Student: Which surface does this minibinder cover? The target is a fascin domain-containing protein from Botryobasidium botryosum, and these are the starting sequences.

Target: MSLGNGTYLIQSKANGAPIGRHPVEDKSLIPKEVFALPQNAINIMDGRQPEWTLQKLEGGKYRLTIGNTSTGVVNGGVRGIFFDHSEAAEWSVESVGNELYEVSFDGKFWTLASDSADDFRGPKVLVGEKQGDASLFRFIRVARGN

Binder: SLSKKEKAEKFEKAKKEFSKEIKKLLSQVQENTKNKEKIIKAINKLQKKIEKLLKKVDDDDEIEYLQEALGFLDFLKDKLQ

Structure prediction before any mutation:
């Protein structure tokens, strides 16, 4: 089933982690990396998970927004972009069943970085070749009222 | 250049070590089982190492990691007070 407009939680199939920007960011407005957030980050947010805004576009693609940023591909990864929204990707979000989705742009997929597992912020979400569960994400609609 | 690749590899190694130390300090803060002054001293020492490397890097992603690590360590110190 295709996703409608609205607010969603996004979680990695690979490790169950919520997907989002890290709660402790520097003050710069450069494009911000998106992570599979470790439990310690969720604890900083008092158990809240990042909320994404999905906007369905012409042709069935999506704009995915997190924390006042539209997301796109920057330096091989998913990042939140504060300005110049023309750099935002129009993401393909395709169901594979059981609330699991593959997210892609230009034939490349959201996938968790395996070699950044030691980053205190958690694995980055890269845009590259599909890699099993690391490229599968659960989208959970947040009921009205966010 | 050869120097560029070697700098990136050296940074990734440092990032891995800093992240390990940060996770260890976080665990100590959450467990609240150690002397707060000892934890704060360890945080300050790690911040100085990070600040030293921050002066040497010019890649935006490397700068962002180091600055976010410093901010996270400030957050941990605030939690101890």
């Amino acid at each position: 089933m295709s996703l409608g407009n609205g607010t969603y939680l996004i979680q990695s199939k690979a490790n169950g982690a919520p997907i989002g920007r890290h709660p402790v960011e520097d003050k710069s407005l450069i494009p911000k990396e998106v992570f599979a957030l470790p439990q310690n980050a969720i604890n900083i947010m008092d158990g809240r998970q990042p909320e994404w805004t999905l906007q369905k576009l012409e042709g069935g693609k999506y704009r995915l927004t997190i924390g006042n940023t539209s997301t796109g591909v920057v330096n091989g990864g998913v990042r939140g972009i504060f300005f110049d929204h023309s750099e935002a990707a129009e993401w393909s979000v395709e169901s594979v069943g059981n609330e699991l989705y593959e997210v892609s742009f230009d034939g490349k997929f959201w996938t968790l970085a395996s070699d950044s597992a030691d980053d205190f912020r958690g694995p980055k979400v890269l845009v590259g070749e599909k890699q099993g569960d690391a490229s599968l994400f659960r989208f959970i609609r947040v009921a009205r009222g966010n | 250049s050869l120097s560029k690749k070697e700098k990136a590899e050296k940074f990734e190694k440092a990032k891995k070590e800093f992240s390990k130390e940060i996770k260890k300090l976080l665990s100590q803060v959450q467990e609240n089982t150690k002397n707060k002054e000892k934890i704060i001293k360890a945080i300050n020492k790690l911040q100085k190492k990070i600040e030293k490397l921050l002066k040497k890097v010019d890649d935006d992603d490397e700068i962002e990691y180091l600055q976010e690590a410093l901010g996270f360590l400030d957050f941990l110190k605030d939690k101890l007070q």

Tutor: It covers a surface made mostly of loops. One target loop carries Asp118, Asp119, Phe120 and Arg121, another carries Glu25 and Asp26, and Asn40 and Ile44 lie nearby. The binder meets them with its first and third helices. All the structures and binding effects here come from computation, not measurement.

Student: The first trial changes binder serine 27 to asparagine. What happens?

Tutor: Predicted affinity is about the same. Neither side chain at this first-helix position makes steady contact with the target, so the starting design remains the parent sequence.

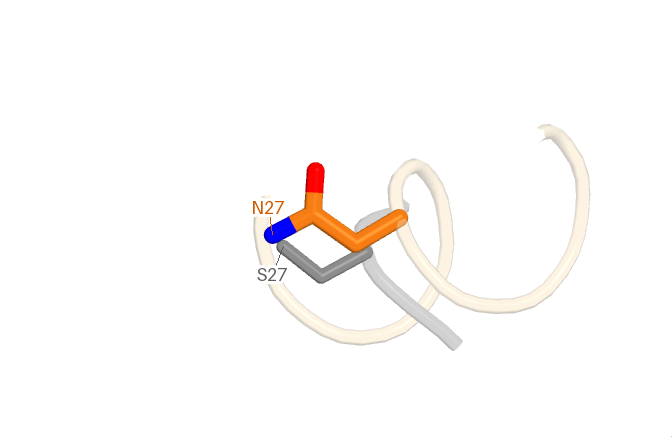
Serine 27 to asparagine, with the old side chain gray and the new one orange; target residues are blue in close-ups, but none is near enough here. In every panel, a dashed line is a polar contact in that particular model; a bond that most other predictions lack is treated as absent in the text.

Student: And lysine 15 to tyrosine, in the same helix?

Tutor: That is expected to hurt badly. Lys15 forms a salt bridge with the target's Asp119, and with tyrosine the binder has no reliable predicted placement. Losing the positive charge may be responsible, as may the added bulk.

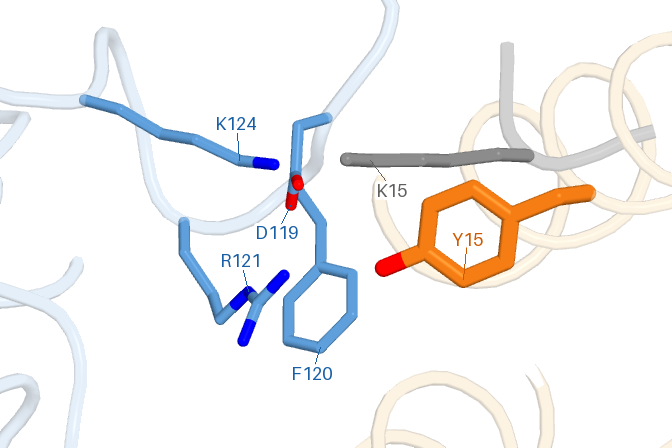
Lysine 15 to tyrosine, beside target Asp119, Phe120, Arg121 and Lys124.

Student: What about glutamine 67 to asparagine, in the third helix?

Tutor: This is expected to be a stronger binder, and it becomes the parent sequence. Both amides rest against the target's Asp26, while the binder's Glu64 gains a salt bridge with target Lys32. The shorter side chain may let the helix settle differently, though the contacts don't establish that.

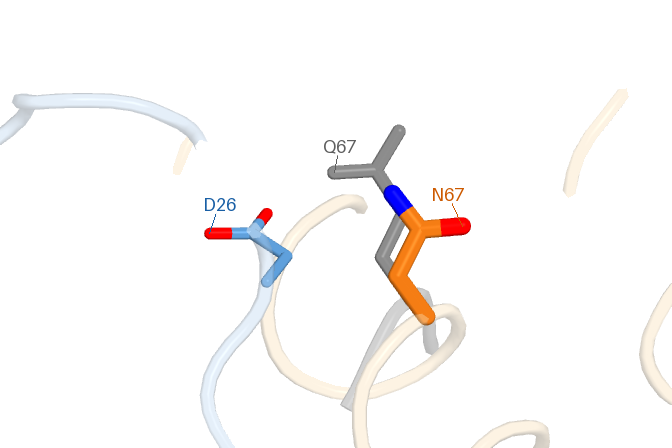
Glutamine 67 to asparagine, beside target Asp26.

Student: How does glutamate 68 to tryptophan fare?

Tutor: Predicted affinity is much lower, and the binder's placement becomes uncertain. Glu68 lies against the target's Glu25 and pairs with Arg121, despite the like charge of nearby Asp26. A large neutral ring cannot form that salt bridge and probably suits this charged patch poorly.

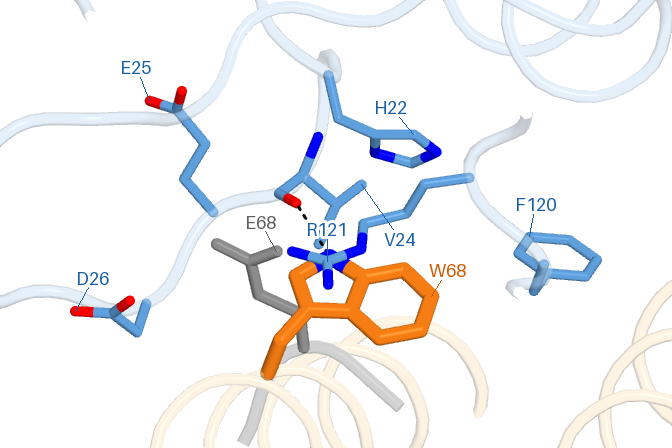
Glutamate 68 to tryptophan, near target Glu25, Asp26 and Arg121.

Student: And lysine 23 to aspartate, in the first helix?

Tutor: It is expected to make little difference, so the parent sequence stays. Lys23 leans on the target's Phe120, whereas aspartate only grazes Phe120 and Asn40. That lysine contact seems dispensable.

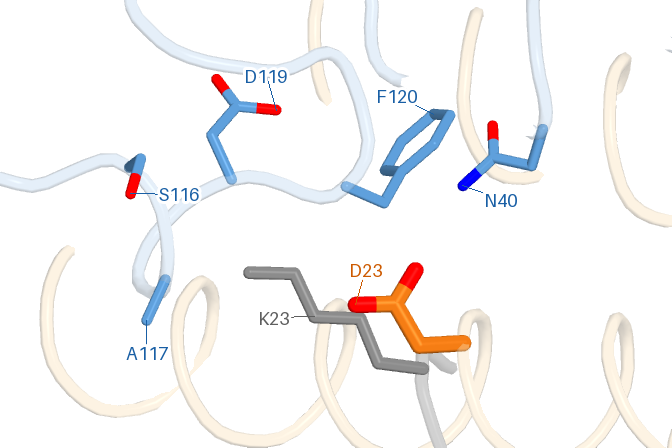
Lysine 23 to aspartate, near target Asn40, Ala117 and Phe120.

Student: What if aspartate 60 to tyrosine comes together with tyrosine 65 to asparagine?

Tutor: The pair is expected to give a much weaker binder, with no dependable bound arrangement. In the parent's third helix, Asp60 touches target Ile30, and Tyr65 spans target Asp119, Phe120 and Arg121. Removing that broad ring is a plausible cause, but this trial cannot separate the edits.

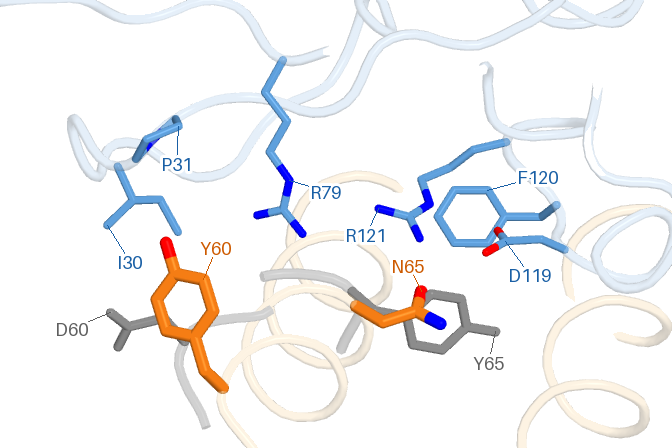
Aspartate 60 to tyrosine and tyrosine 65 to asparagine, near target Ile30, Asp119, Phe120 and Arg121.

Student: What does serine 19 to aspartate do?

Tutor: Predicted affinity hardly moves, and the edit is not kept. Like serine, aspartate at this first-helix position hydrogen-bonds to the backbone of target Phe120. It also touches Asp118, but puts a negative charge near Asp119, and the binder's Lys15 loses its packing there. These changes may offset one another.

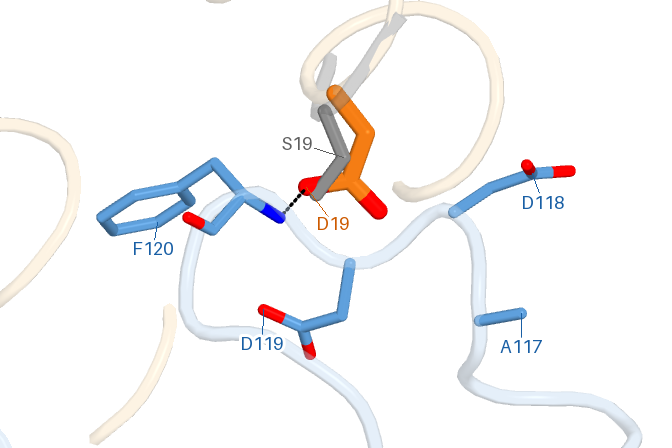
Serine 19 to aspartate, beside target Asp118, Asp119 and Phe120.

Student: And tyrosine 65 to isoleucine?

Tutor: That is expected to hurt. Isoleucine touches only the target's Arg121, giving up Asp119 and Phe120. The binder's Phe72 also leaves Phe120, although its Phe18 moves into contact. I infer that a flat, long-reaching ring covers this loop better than a short, branched side chain.

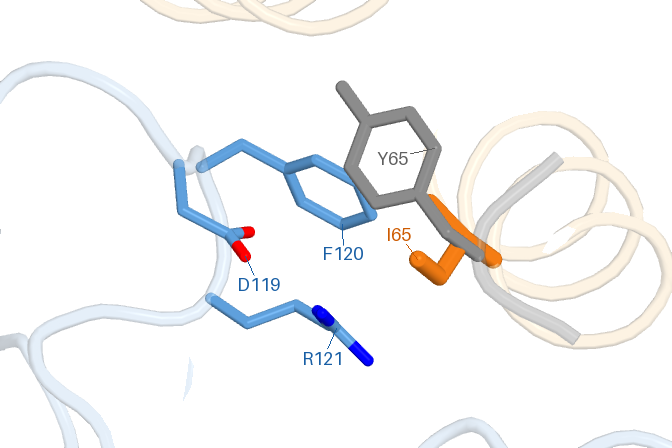
Tyrosine 65 to isoleucine, beside target Asp119, Phe120 and Arg121.

Student: How about serine 19 to tyrosine?

Tutor: Predicted affinity is lower. Tyrosine touches the target from Ala117 through Phe120, but trades the hydrogen bond to Phe120's backbone for one to Ala117's. Serine and aspartate both make the Phe120 bond, which suggests it matters more than broader contact.

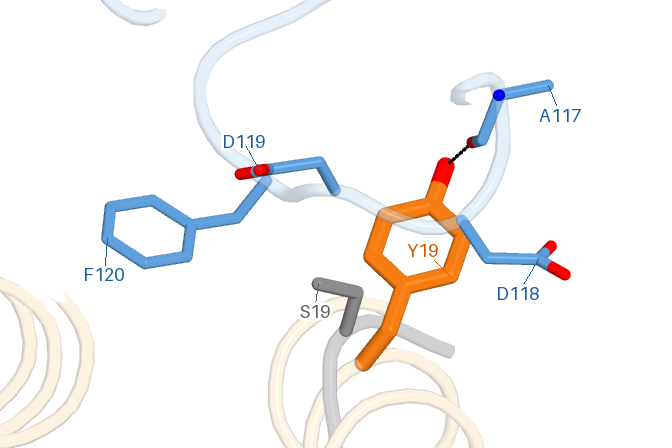
Serine 19 to tyrosine, beside target Ala117, Asp118, Asp119 and Phe120.

Student: What comes of glutamate 64 to threonine, in the third helix?

Tutor: The edit is expected to help, and it joins Asn67 in the parent sequence. Glu64 touches target Ile30 and pairs with Lys32, but sits near the acidic Asp26 and Glu33. Threonine gives up that salt bridge and hydrogen-bonds to Asp26. Relief from charge repulsion is a likely reason.

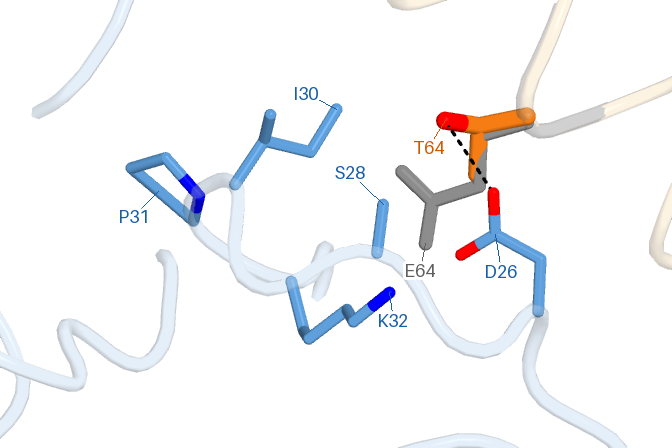
Glutamate 64 to threonine, near target Asp26, Ile30 and Lys32.

Student: And serine 19 to tyrosine on this new parent?

Tutor: Again it is expected to be a weaker binder. The ring lies along the same target loop without the hydrogen bond to Phe120, and the binder's Lys23 loses its contacts with Ala117 and Phe120. Bulk seems to fit poorly here.

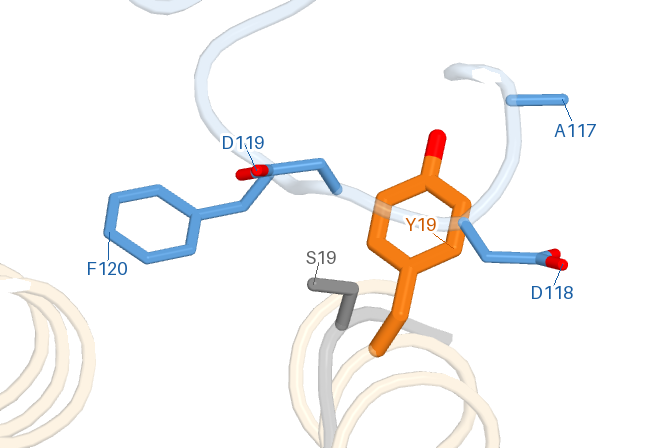
Serine 19 to tyrosine in the Thr64 design, beside target Ala117 through Phe120.

Student: What about threonine 64 to glutamine?

Tutor: Predicted affinity is essentially unchanged, so Thr64 stays. Glutamine leaves target Asp26, touches Ile30 and hydrogen-bonds to the backbone of Pro31. Two neutral residues doing equally well through different contacts suggests that shedding glutamate's charge counts more than any particular bond.

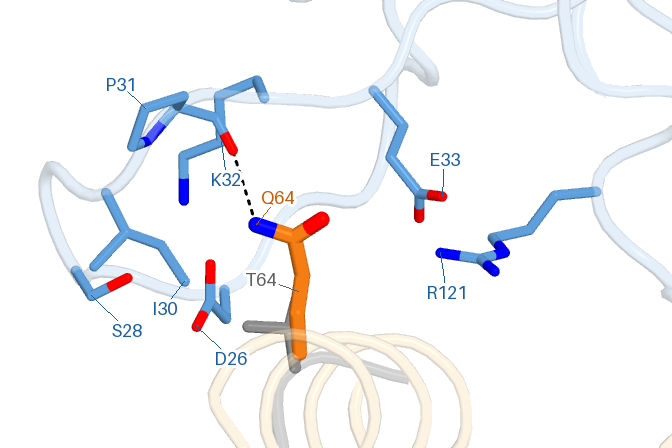
Threonine 64 to glutamine, near target Asp26, Ile30 and Pro31.

Student: Suppose serine 19 to aspartate is combined with phenylalanine 75 to valine?

Tutor: Together they are expected to make a stronger binder, and both enter the parent sequence. Asp19 keeps the bond to target Phe120's backbone, while the binder's Lys23 lets go of Ala117 and Phe120. In the third helix, valine touches target Ile44 just as phenylalanine does. Asp19 alone makes little difference in an earlier parent, which hints at valine, but valine is never tried alone and the contacts don't explain the gain.

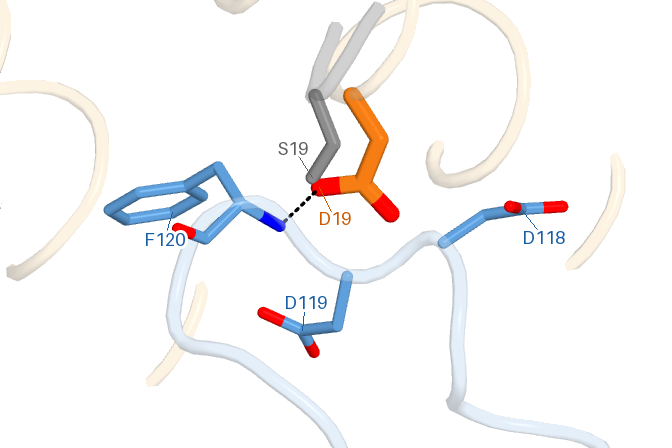
Serine 19 to aspartate, beside target Asp118, Asp119 and Phe120.

Student: And isoleucine 22 to tryptophan, in the first helix?

Tutor: Predicted affinity falls sharply. Ile22 rests on the target's Phe120, and tryptophan keeps that contact while reaching Asn40. However, the binder's Asp19 and Lys23 lose their hydrogen bonds to the backbones of target Phe120 and Asp118, respectively. The larger ring probably pushes the helix off that loop.

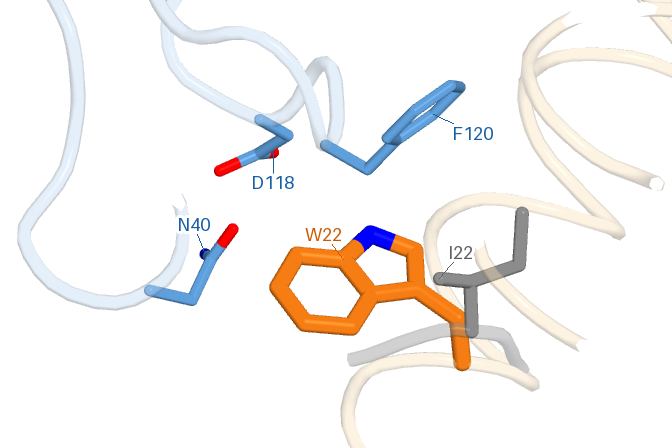
Isoleucine 22 to tryptophan, near target Asn40, Asp118 and Phe120.

Student: What happens with asparagine 32 to glycine?

Tutor: No real change is expected, and it is not carried forward. This position lies in a binder loop, where neither residue makes lasting contact with the target.

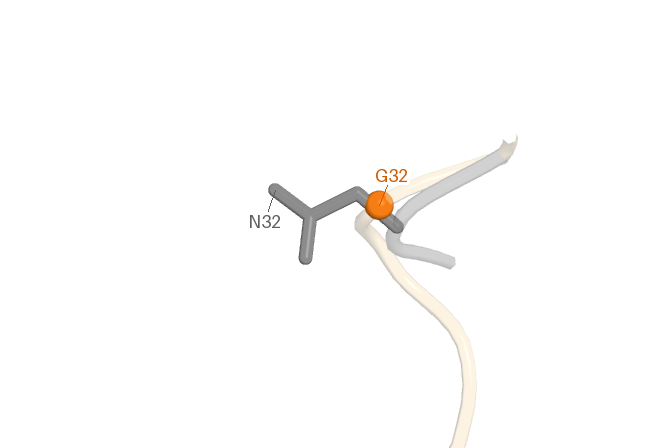
Asparagine 32 to glycine, with no target residue close enough to be drawn.

Student: And leucine 26 to glutamine with glutamate 68 to arginine?

Tutor: They are expected to hurt severely, leaving no trustworthy placement. In the parent, Leu26 touches target Asn40, while Glu68 bonds to Asp26's backbone and pairs with Arg121. Arginine might look suited to the acidic loop, but it would replace that salt bridge with repulsion. This fits the tryptophan trial, although Gln26 could also contribute.

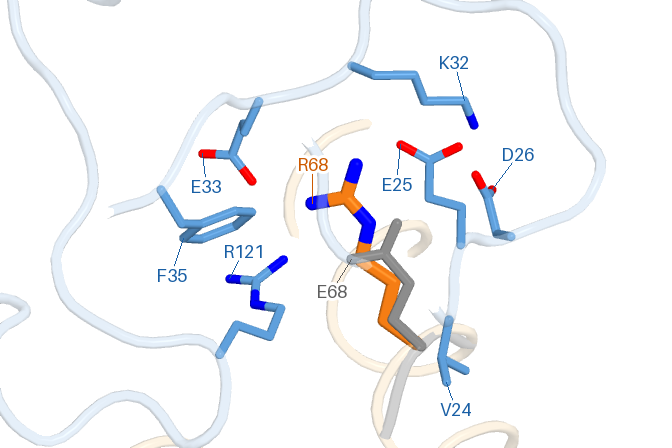
Glutamate 68 to arginine, laid onto the earlier design's pose, near target Glu25, Asp26 and Arg121.

Student: Which design is best overall?

Tutor: The one carrying Asp19, Thr64, Asn67 and Val75. Its predicted affinity is much higher than the starting design's, and its interface is modelled with confidence.

Final sequence: SLSKKEKAEKFEKAKKEFDKEIKKLLSQVQENTKNKEKIIKAINKLQKKIEKLLKKVDDDDEITYLNEALGFLDVLKDKLQ

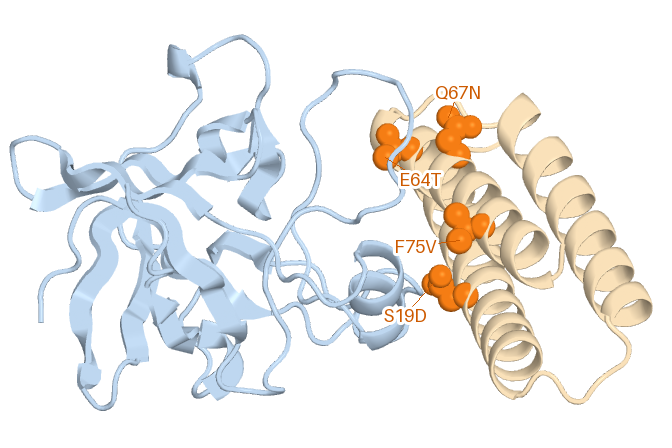
The final complex, with the target pale blue, the binder pale orange and side chains that differ from the start as orange spheres.

Student: So what does this target want from a binder?

Tutor: The predictions favor surrounding its Phe120 with the binder's Ile22, Tyr65, Ala69 and Phe72, keeping a ring at 65 and moderate size at 22. A small polar residue at 19 should reach Phe120's backbone. They also favor Lys15 opposite target Asp119 and Glu68 opposite Arg121, while the binder's Asp61 pairs with Arg79 but is never varied alone.

Near the target's Asp26, they favor a neutral polar residue at binder position 64 and the shorter amide at 67. Valine at 75 suffices against Ile44, at least alongside Asp19. They argue against a negative charge at 64, bulky rings at 15, 19, 22 or 68, and giving up the salt bridges to Asp119 and Arg121.